# Side-chain edits in a minibinder against a Hymenoscyphus ubiquitin-like protein

The target is a ubiquitin-like domain-containing protein from Hymenoscyphus.

Target sequence: MSDNEGKPEEKPEAPILVTLKVKDQQGQEIQFKAKAHMKLEKLMNAFEKNHNVDLGTYRFFFDGSRIQNTDTPQSLGMEDEDVIEAFIQQVGGGGYTLLG

Starting binder sequence: NSVEVEARALAGGIIEYRITVIYTDDGRTRRVTIRLRIRVDDDDDVEDMTIEVRAEIIIDNGRPYARIIRTYRWRDKDTGEREELIVIITIPLN

All structures and outcomes described here are computed predictions, and none has been tested by experiment.

## The pairing strand and its surroundings

The first step applies Leu85Phe and Ile86Tyr to the starting binder, the initial parent sequence, and the model predicts impaired binding. Both positions lie in the binder's sixth strand, which pairs with a target strand through backbone hydrogen bonds. Leu85 rests against target Phe32 and Met38, and the larger phenylalanine also reaches target Ala34, Lys42, Leu43 and Ala46. Tyr86 keeps the backbone bond to target Lys33 and adds contact with target Leu17. However, binder Asp45 loses its salt bridge to target Lys42, so the added bulk may disturb neighbouring interactions.

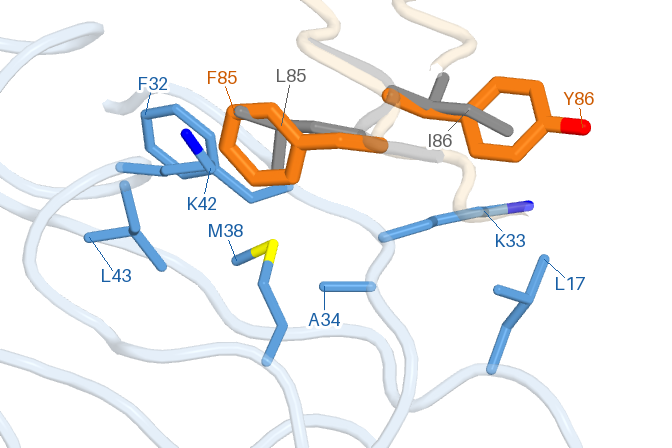
Leu85Phe and Ile86Tyr, with old side chains in gray, new ones in orange and target residues, including Leu17, Phe32 and Met38, in blue. Dashes in these pictures mark polar contacts in a single prediction; the text follows the consensus of the predictions, so the two can differ.

Introducing Asp43Leu and Ile88Ala brings a large decline in predicted binding. In the binder loop, Leu43 still touches target Lys42 but cannot form the aspartate's salt bridge, and the bridge from binder Asp45 also disappears. On the sixth strand, Ala88 retains the backbone bond to target Gln31 but loses isoleucine's packing against target Gln31 and Lys33. New contacts with the target's tail, at Tyr96 and Leu99, apparently do not compensate.

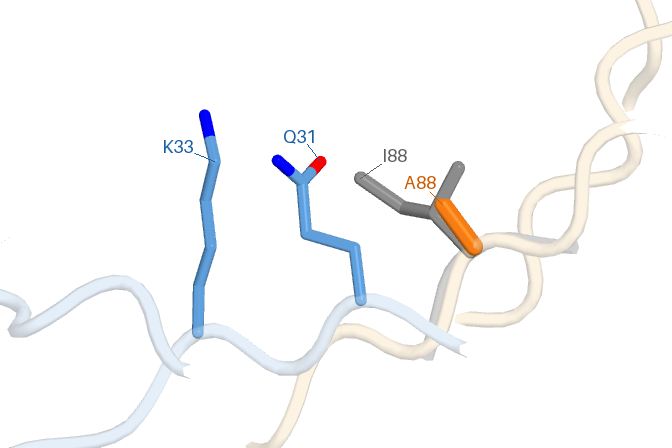
Ile88Ala beside target Gln31 and Lys33.

The Arg70Leu and Ile88His form of the binder is predicted to grip the target less tightly. Arg70, in the fifth strand, hydrogen-bonds to target Asn50, which the nonpolar leucine only grazes. His88 preserves the backbone pairing and the contact with target Lys33 but no longer packs against target Gln31. Either loss could be responsible.

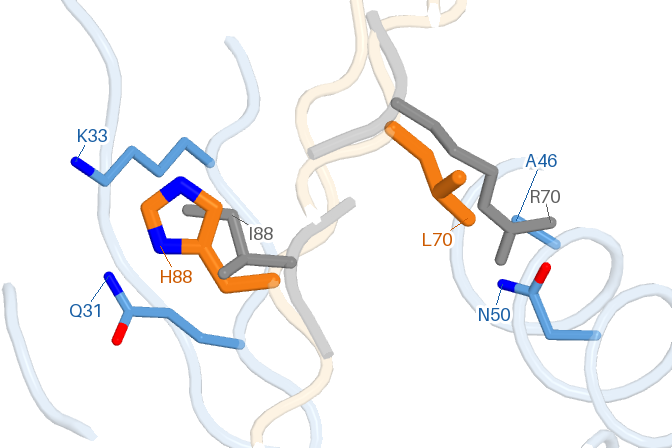
Ile88His and Arg70Leu with target Gln31, Lys33, Ala46 and Asn50.

Together, Glu81Asp, Arg82Lys, Glu83Asp and Val87Ala weaken modelled binding. Among these sixth-strand positions, 81 has no lasting target contact in either form. Lys82 loses the arginine's backbone hydrogen bond to target Lys35, while Asp83 gains a salt bridge to that lysine. Ala87 still meets target Phe32, though with less nonpolar surface to offer than valine. The binder also shifts on the target, which makes the cause hard to assign.

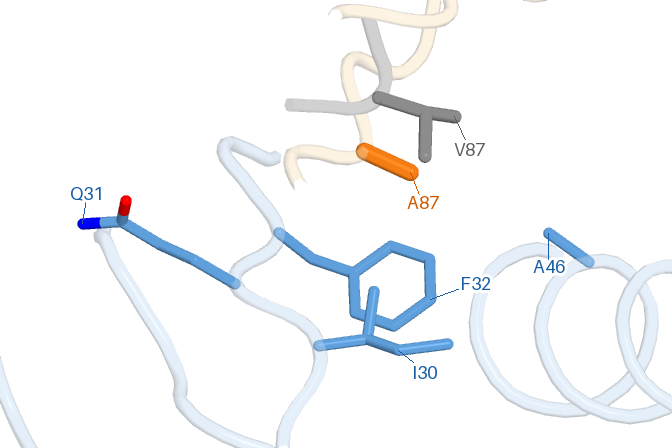
Val87Ala with target Ile30, Gln31, Phe32 and Ala46.

In this model, Arg39Met, Glu84Asp, Ile88Val and Ile89Met appear to leave the binder worse at binding the target. Binder positions 39 and 84 have little or no contact before or after. Val88 holds on to target Gln31 but not Lys33, and Met89 gives up isoleucine's packing on target Ile30 for a glancing contact with target Asn50. Thinner packing at this end of the strand is a plausible cause.

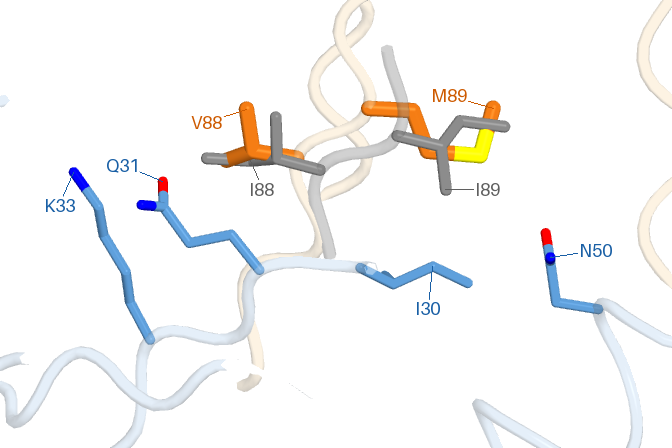
Ile88Val and Ile89Met near target Ile30, Gln31, Lys33 and Asn50.

For Arg39Glu, Asp45Glu, Leu85Ile and Ile88Trp, the model predicts severely impaired binding. The variant cannot be placed reliably on the target, so its contacts are unknown. The edits alter the loop residue that bridges to target Lys42 and the strand residues that cover target Gln31, Phe32, Lys33 and Met38. Charge or hydrophobicity is conserved at those binder positions, which hints that length and shape matter too.

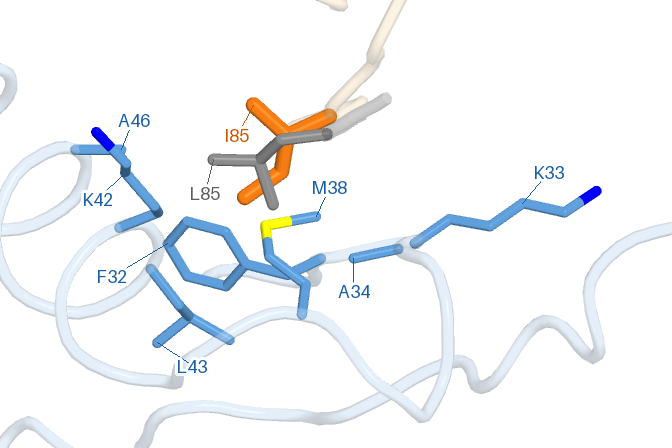
Leu85Ile among target residues including Phe32, Met38 and Leu43.

Introducing Asp41Tyr, Leu85Asp, Ile86Asp and Ile88Asp produces a steep fall in predicted binding, again without a dependable placement. Binder Asp41, in the loop, has no stable contact in the parent sequence, whereas the three strand residues all pack against the target. Aspartate is costly to bury and poorly suited to strands, so those edits are the likelier cause.

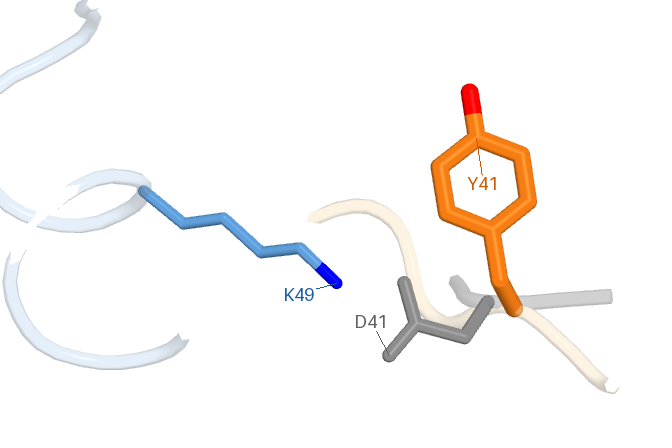
Asp41Tyr near target Lys49, with the variant laid onto the pose of the parent sequence.

## The loop facing the target helix

The binder carrying Ile14Val, Val32Arg, Asp43Glu and Arg82Trp is predicted to grip the target more tightly, and it replaces the starting binder as the parent sequence. Where Asp43 bridges only to target Lys42, Glu43 bridges to target Lys42 and Lys49 and hydrogen-bonds to target Asn45. The extra methylene probably lets the carboxylate reach across this face of the helix. Binder positions 14 and 32 make no sustained target contact, and Trp82 keeps the backbone bond to target Lys35. Glu43 is therefore the most evident explanation, although this step does not isolate it.

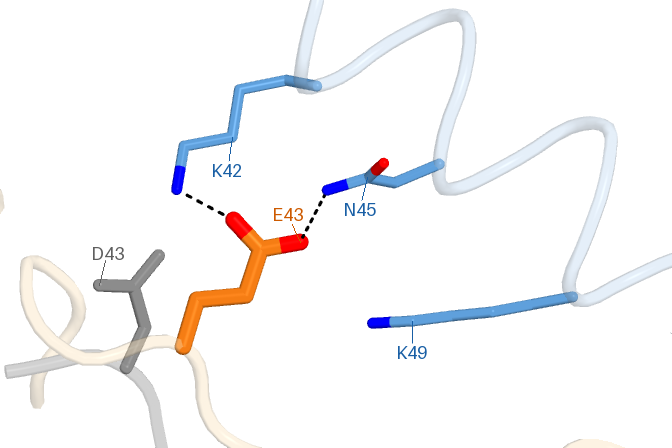
Asp43Glu with target Lys42, Asn45 and Lys49.

Adding Val46Gln and Ala66Leu strengthens predicted binding, and both edits pass into the parent sequence. Val46 only brushes target Lys42, whereas the longer, polar glutamine lies against it, and neighbouring binder Asp45 gains a salt bridge to target Lys39. The loop may thus sit better on this charged surface. Leu66, in the fifth strand, has no steady target contact, but an indirect contribution cannot be excluded.

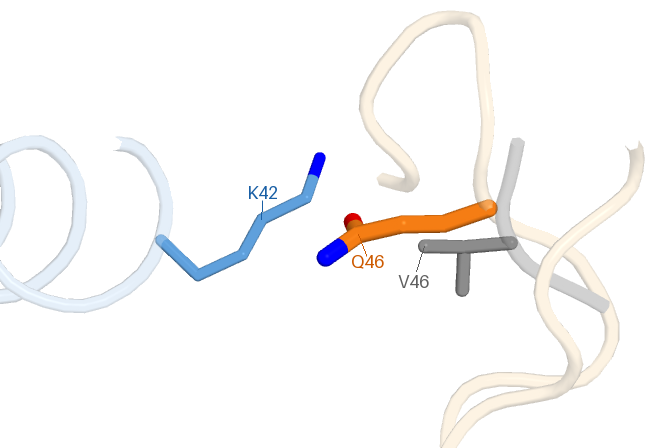
Val46Gln beside target Lys42.

In this model, Asp42Pro and Asn61Asp appear to leave the binder about as good at binding as before, and they are not retained. Neither loop position engages the target in either form. Elsewhere, binder Trp74 gains contact with target Met38 while binder Asp45 loses its bridge to target Lys39, changes that may offset each other.

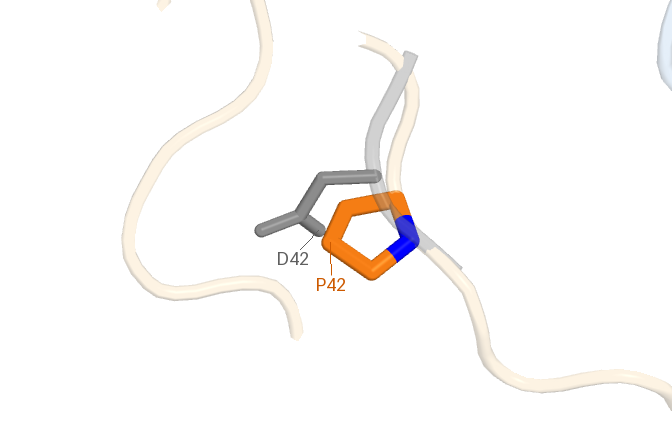
Asp42Pro, with no target residue close enough to be drawn.

The prediction for Arg32Val, Glu43Asp, Gln46Asp and Arg70Ile is impaired binding. Binder position 32 remains out of contact. Asp43 keeps only the bridge to target Lys49, Asp46 leaves target Lys42, and binder Asp45 loses its salt bridges. Ile70 cannot supply the hydrogen bond to target Asn50. The binder shifts, bringing its Tyr72 to target Ala46 and Asn50 and its Arg39 to target Asp54, but these gains seem insufficient.

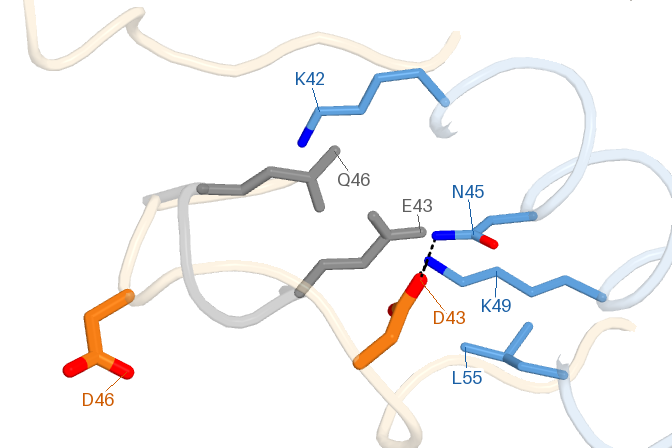
Glu43Asp and Gln46Asp with target Lys42, Asn45, Lys49 and Leu55.

## The fifth and sixth strands

Introduce Arg70Lys, Glu83Asp, Glu84Tyr and Ile86Val, and predicted binding hardly moves, so the parent sequence stands. Lys70 preserves the hydrogen bond to target Asn50. Val86, β-branched like isoleucine, preserves both the backbone bond and the packing with target Lys33. Asp83 stays peripheral, while Tyr84 gains contact with target Leu17 and Lys35. The edits are probably tolerated because the existing interactions survive.

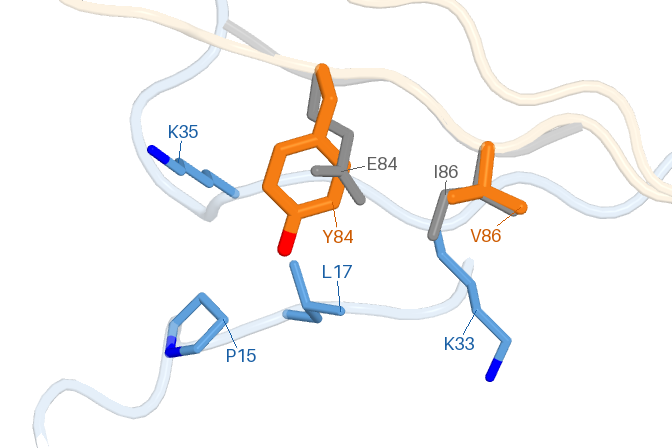
Ile86Val and Glu84Tyr with target Pro15, Leu17, Lys33 and Lys35.

The Asp41Leu, Arg70Phe, Ile88Pro and Ile89Val form is expected to hold the target far less tightly. Binder Asp41 now bridges to target Lys49 in the parent sequence, and leucine removes that link, just as Phe70 removes the bond to target Asn50. Proline has no amide hydrogen, and Pro88 loses the backbone pairing with target Gln31, contacting target Ile30 and Asn50 instead. Val89 no longer rests on target Ile30. Broken strand pairing is likely to contribute, alongside the lost polar contacts.

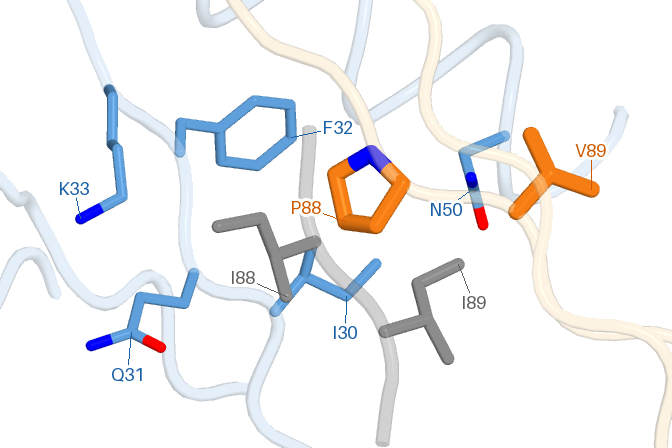
Ile88Pro and Ile89Val near target residues including Ile30, Gln31 and Asn50.

## Contacts across the target helix and strand

Glu43Trp with Arg70Thr weakens computed binding. Trp43 leans on target Lys49 but, being uncharged, cannot reproduce the glutamate's salt bridges, and the short Thr70 loses touch with target Asn50. The binder shifts, also separating its Asp45 from target Lys39 and its Gln46 from target Lys42. Aromatic packing seems a poor substitute for charge pairing here, though the threonine may share the blame.

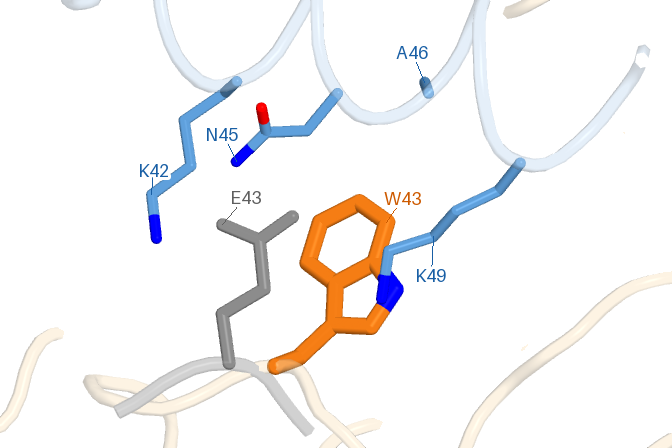
Glu43Trp with target Lys42, Asn45, Ala46 and Lys49.

In this model, Glu43Asp and Gln46Asp, now without accompanying edits, appear to make the binder worse at binding. Asp43 has no persistent contact, Asp46 scarcely reaches target Lys42, and binder Asp45 loses its bridge to target Lys39. The pair is thus unfavourable even with binder Arg70 intact. Since the loop becomes more negative yet engages the target lysines less, reach and placement seem to matter more than net charge.

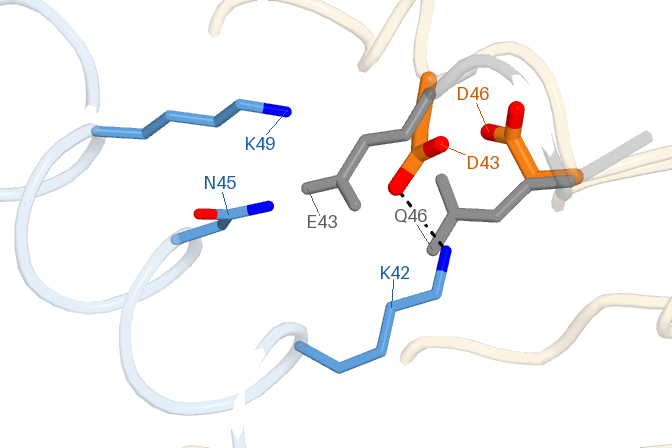
Glu43Asp and Gln46Asp beside target Lys42, Asn45 and Lys49.

For Arg70Leu and Ile86Glu, the model returns impaired binding. Leu70 again forfeits the hydrogen bond to target Asn50. Glu86 keeps the backbone bond to target Lys33 but loses the packing, and no salt bridge forms despite the opposite charges. The binder moves, gaining contacts with target Lys49 and Asn52 while its Glu43 parts from target Lys42 and Asn45, so the cost may extend beyond the edited sites.

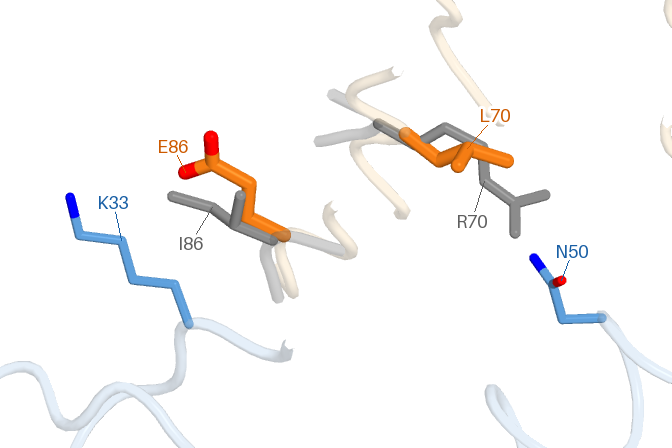
Ile86Glu and Arg70Leu with target Lys33 and Asn50.

Introducing Asp45Glu and Leu85Lys gives a sharp decline in predicted binding, with no trustworthy arrangement of the complex. Lysine would put a charge where Leu85 meets the nonpolar target Phe32 and Met38, a likely penalty. Lengthening Asp45 could also upset its bridges to target Lys39 and Lys42, or increase repulsion from nearby target Glu41.

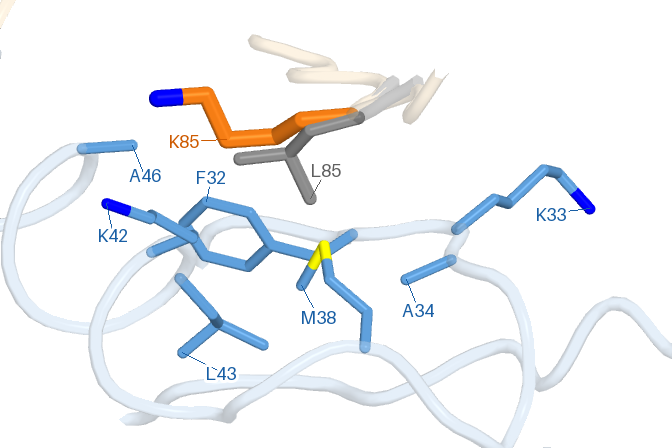
Leu85Lys laid onto the pose of the parent sequence, near target residues including Phe32, Met38 and Leu43.

The Glu43Arg and Ile88Leu form of the binder is predicted to grip the target much less tightly. Leu88 keeps the isoleucine's contacts with target Gln31 and Lys33. Arg43, by contrast, replaces salt bridges with a positive charge beside target Lys42, and the links from binder Asp45 to target Lys39 and from binder Gln46 to target Lys42 vanish. Charge reversal is the more plausible cause, although the edits are not tested separately.

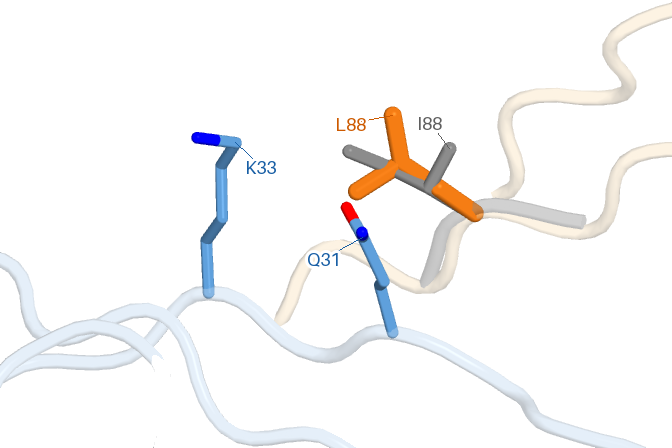
Ile88Leu beside target Gln31 and Lys33.

## The interface as a whole

The best design overall carries Ile14Val, Val32Arg, Asp43Glu, Val46Gln, Ala66Leu and Arg82Trp. It is predicted to bind better than the starting binder, and its interface is modelled with confidence.

Final binder sequence: NSVEVEARALAGGVIEYRITVIYTDDGRTRRRTIRLRIRVDDEDDQEDMTIEVRAEIIIDNGRPYLRIIRTYRWRDKDTGEWEELIVIITIPLN

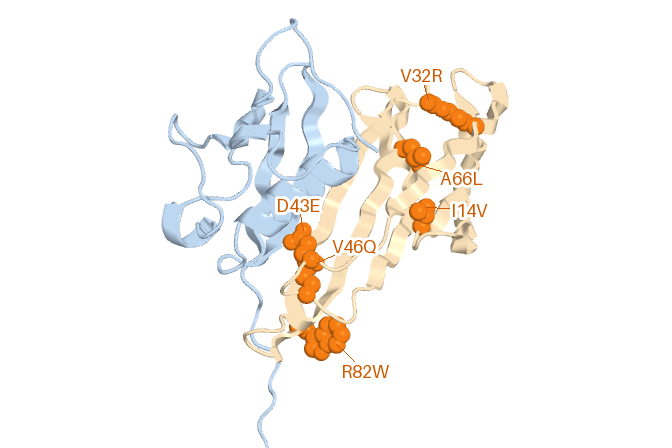
The whole final complex, with the target in pale blue, the binder in pale orange and side chains that differ from the start as orange spheres.

Along the target strand, the predictions favour a hydrophobic binder strand whose positions 86 and 88 pair through the backbone with target Lys33 and Gln31. They favour leucine at 85 against target Phe32 and Met38, isoleucine or valine at 86, valine at 87 against target Phe32, and isoleucine at 88 and 89, the latter against target Ile30. Variants that put charge, proline, alanine or aromatic bulk into this stretch all fare worse, although every step combines edits, so individual preferences remain inferences.

Around the target helix, the predictions favour a precisely placed acidic loop, with binder Asp41, Glu43 and Asp45 meeting target Lys39, Lys42 and Lys49, and with binder Gln46 and the fifth-strand Trp74 resting on target Lys42. Binder position 70 is best served by a long hydrogen-bond donor, arginine or lysine, directed at target Asn50. The changes to avoid on this side of the binder are a positive or nonpolar residue at 43, aspartates at both 43 and 46, and a short or nonpolar side chain at 70.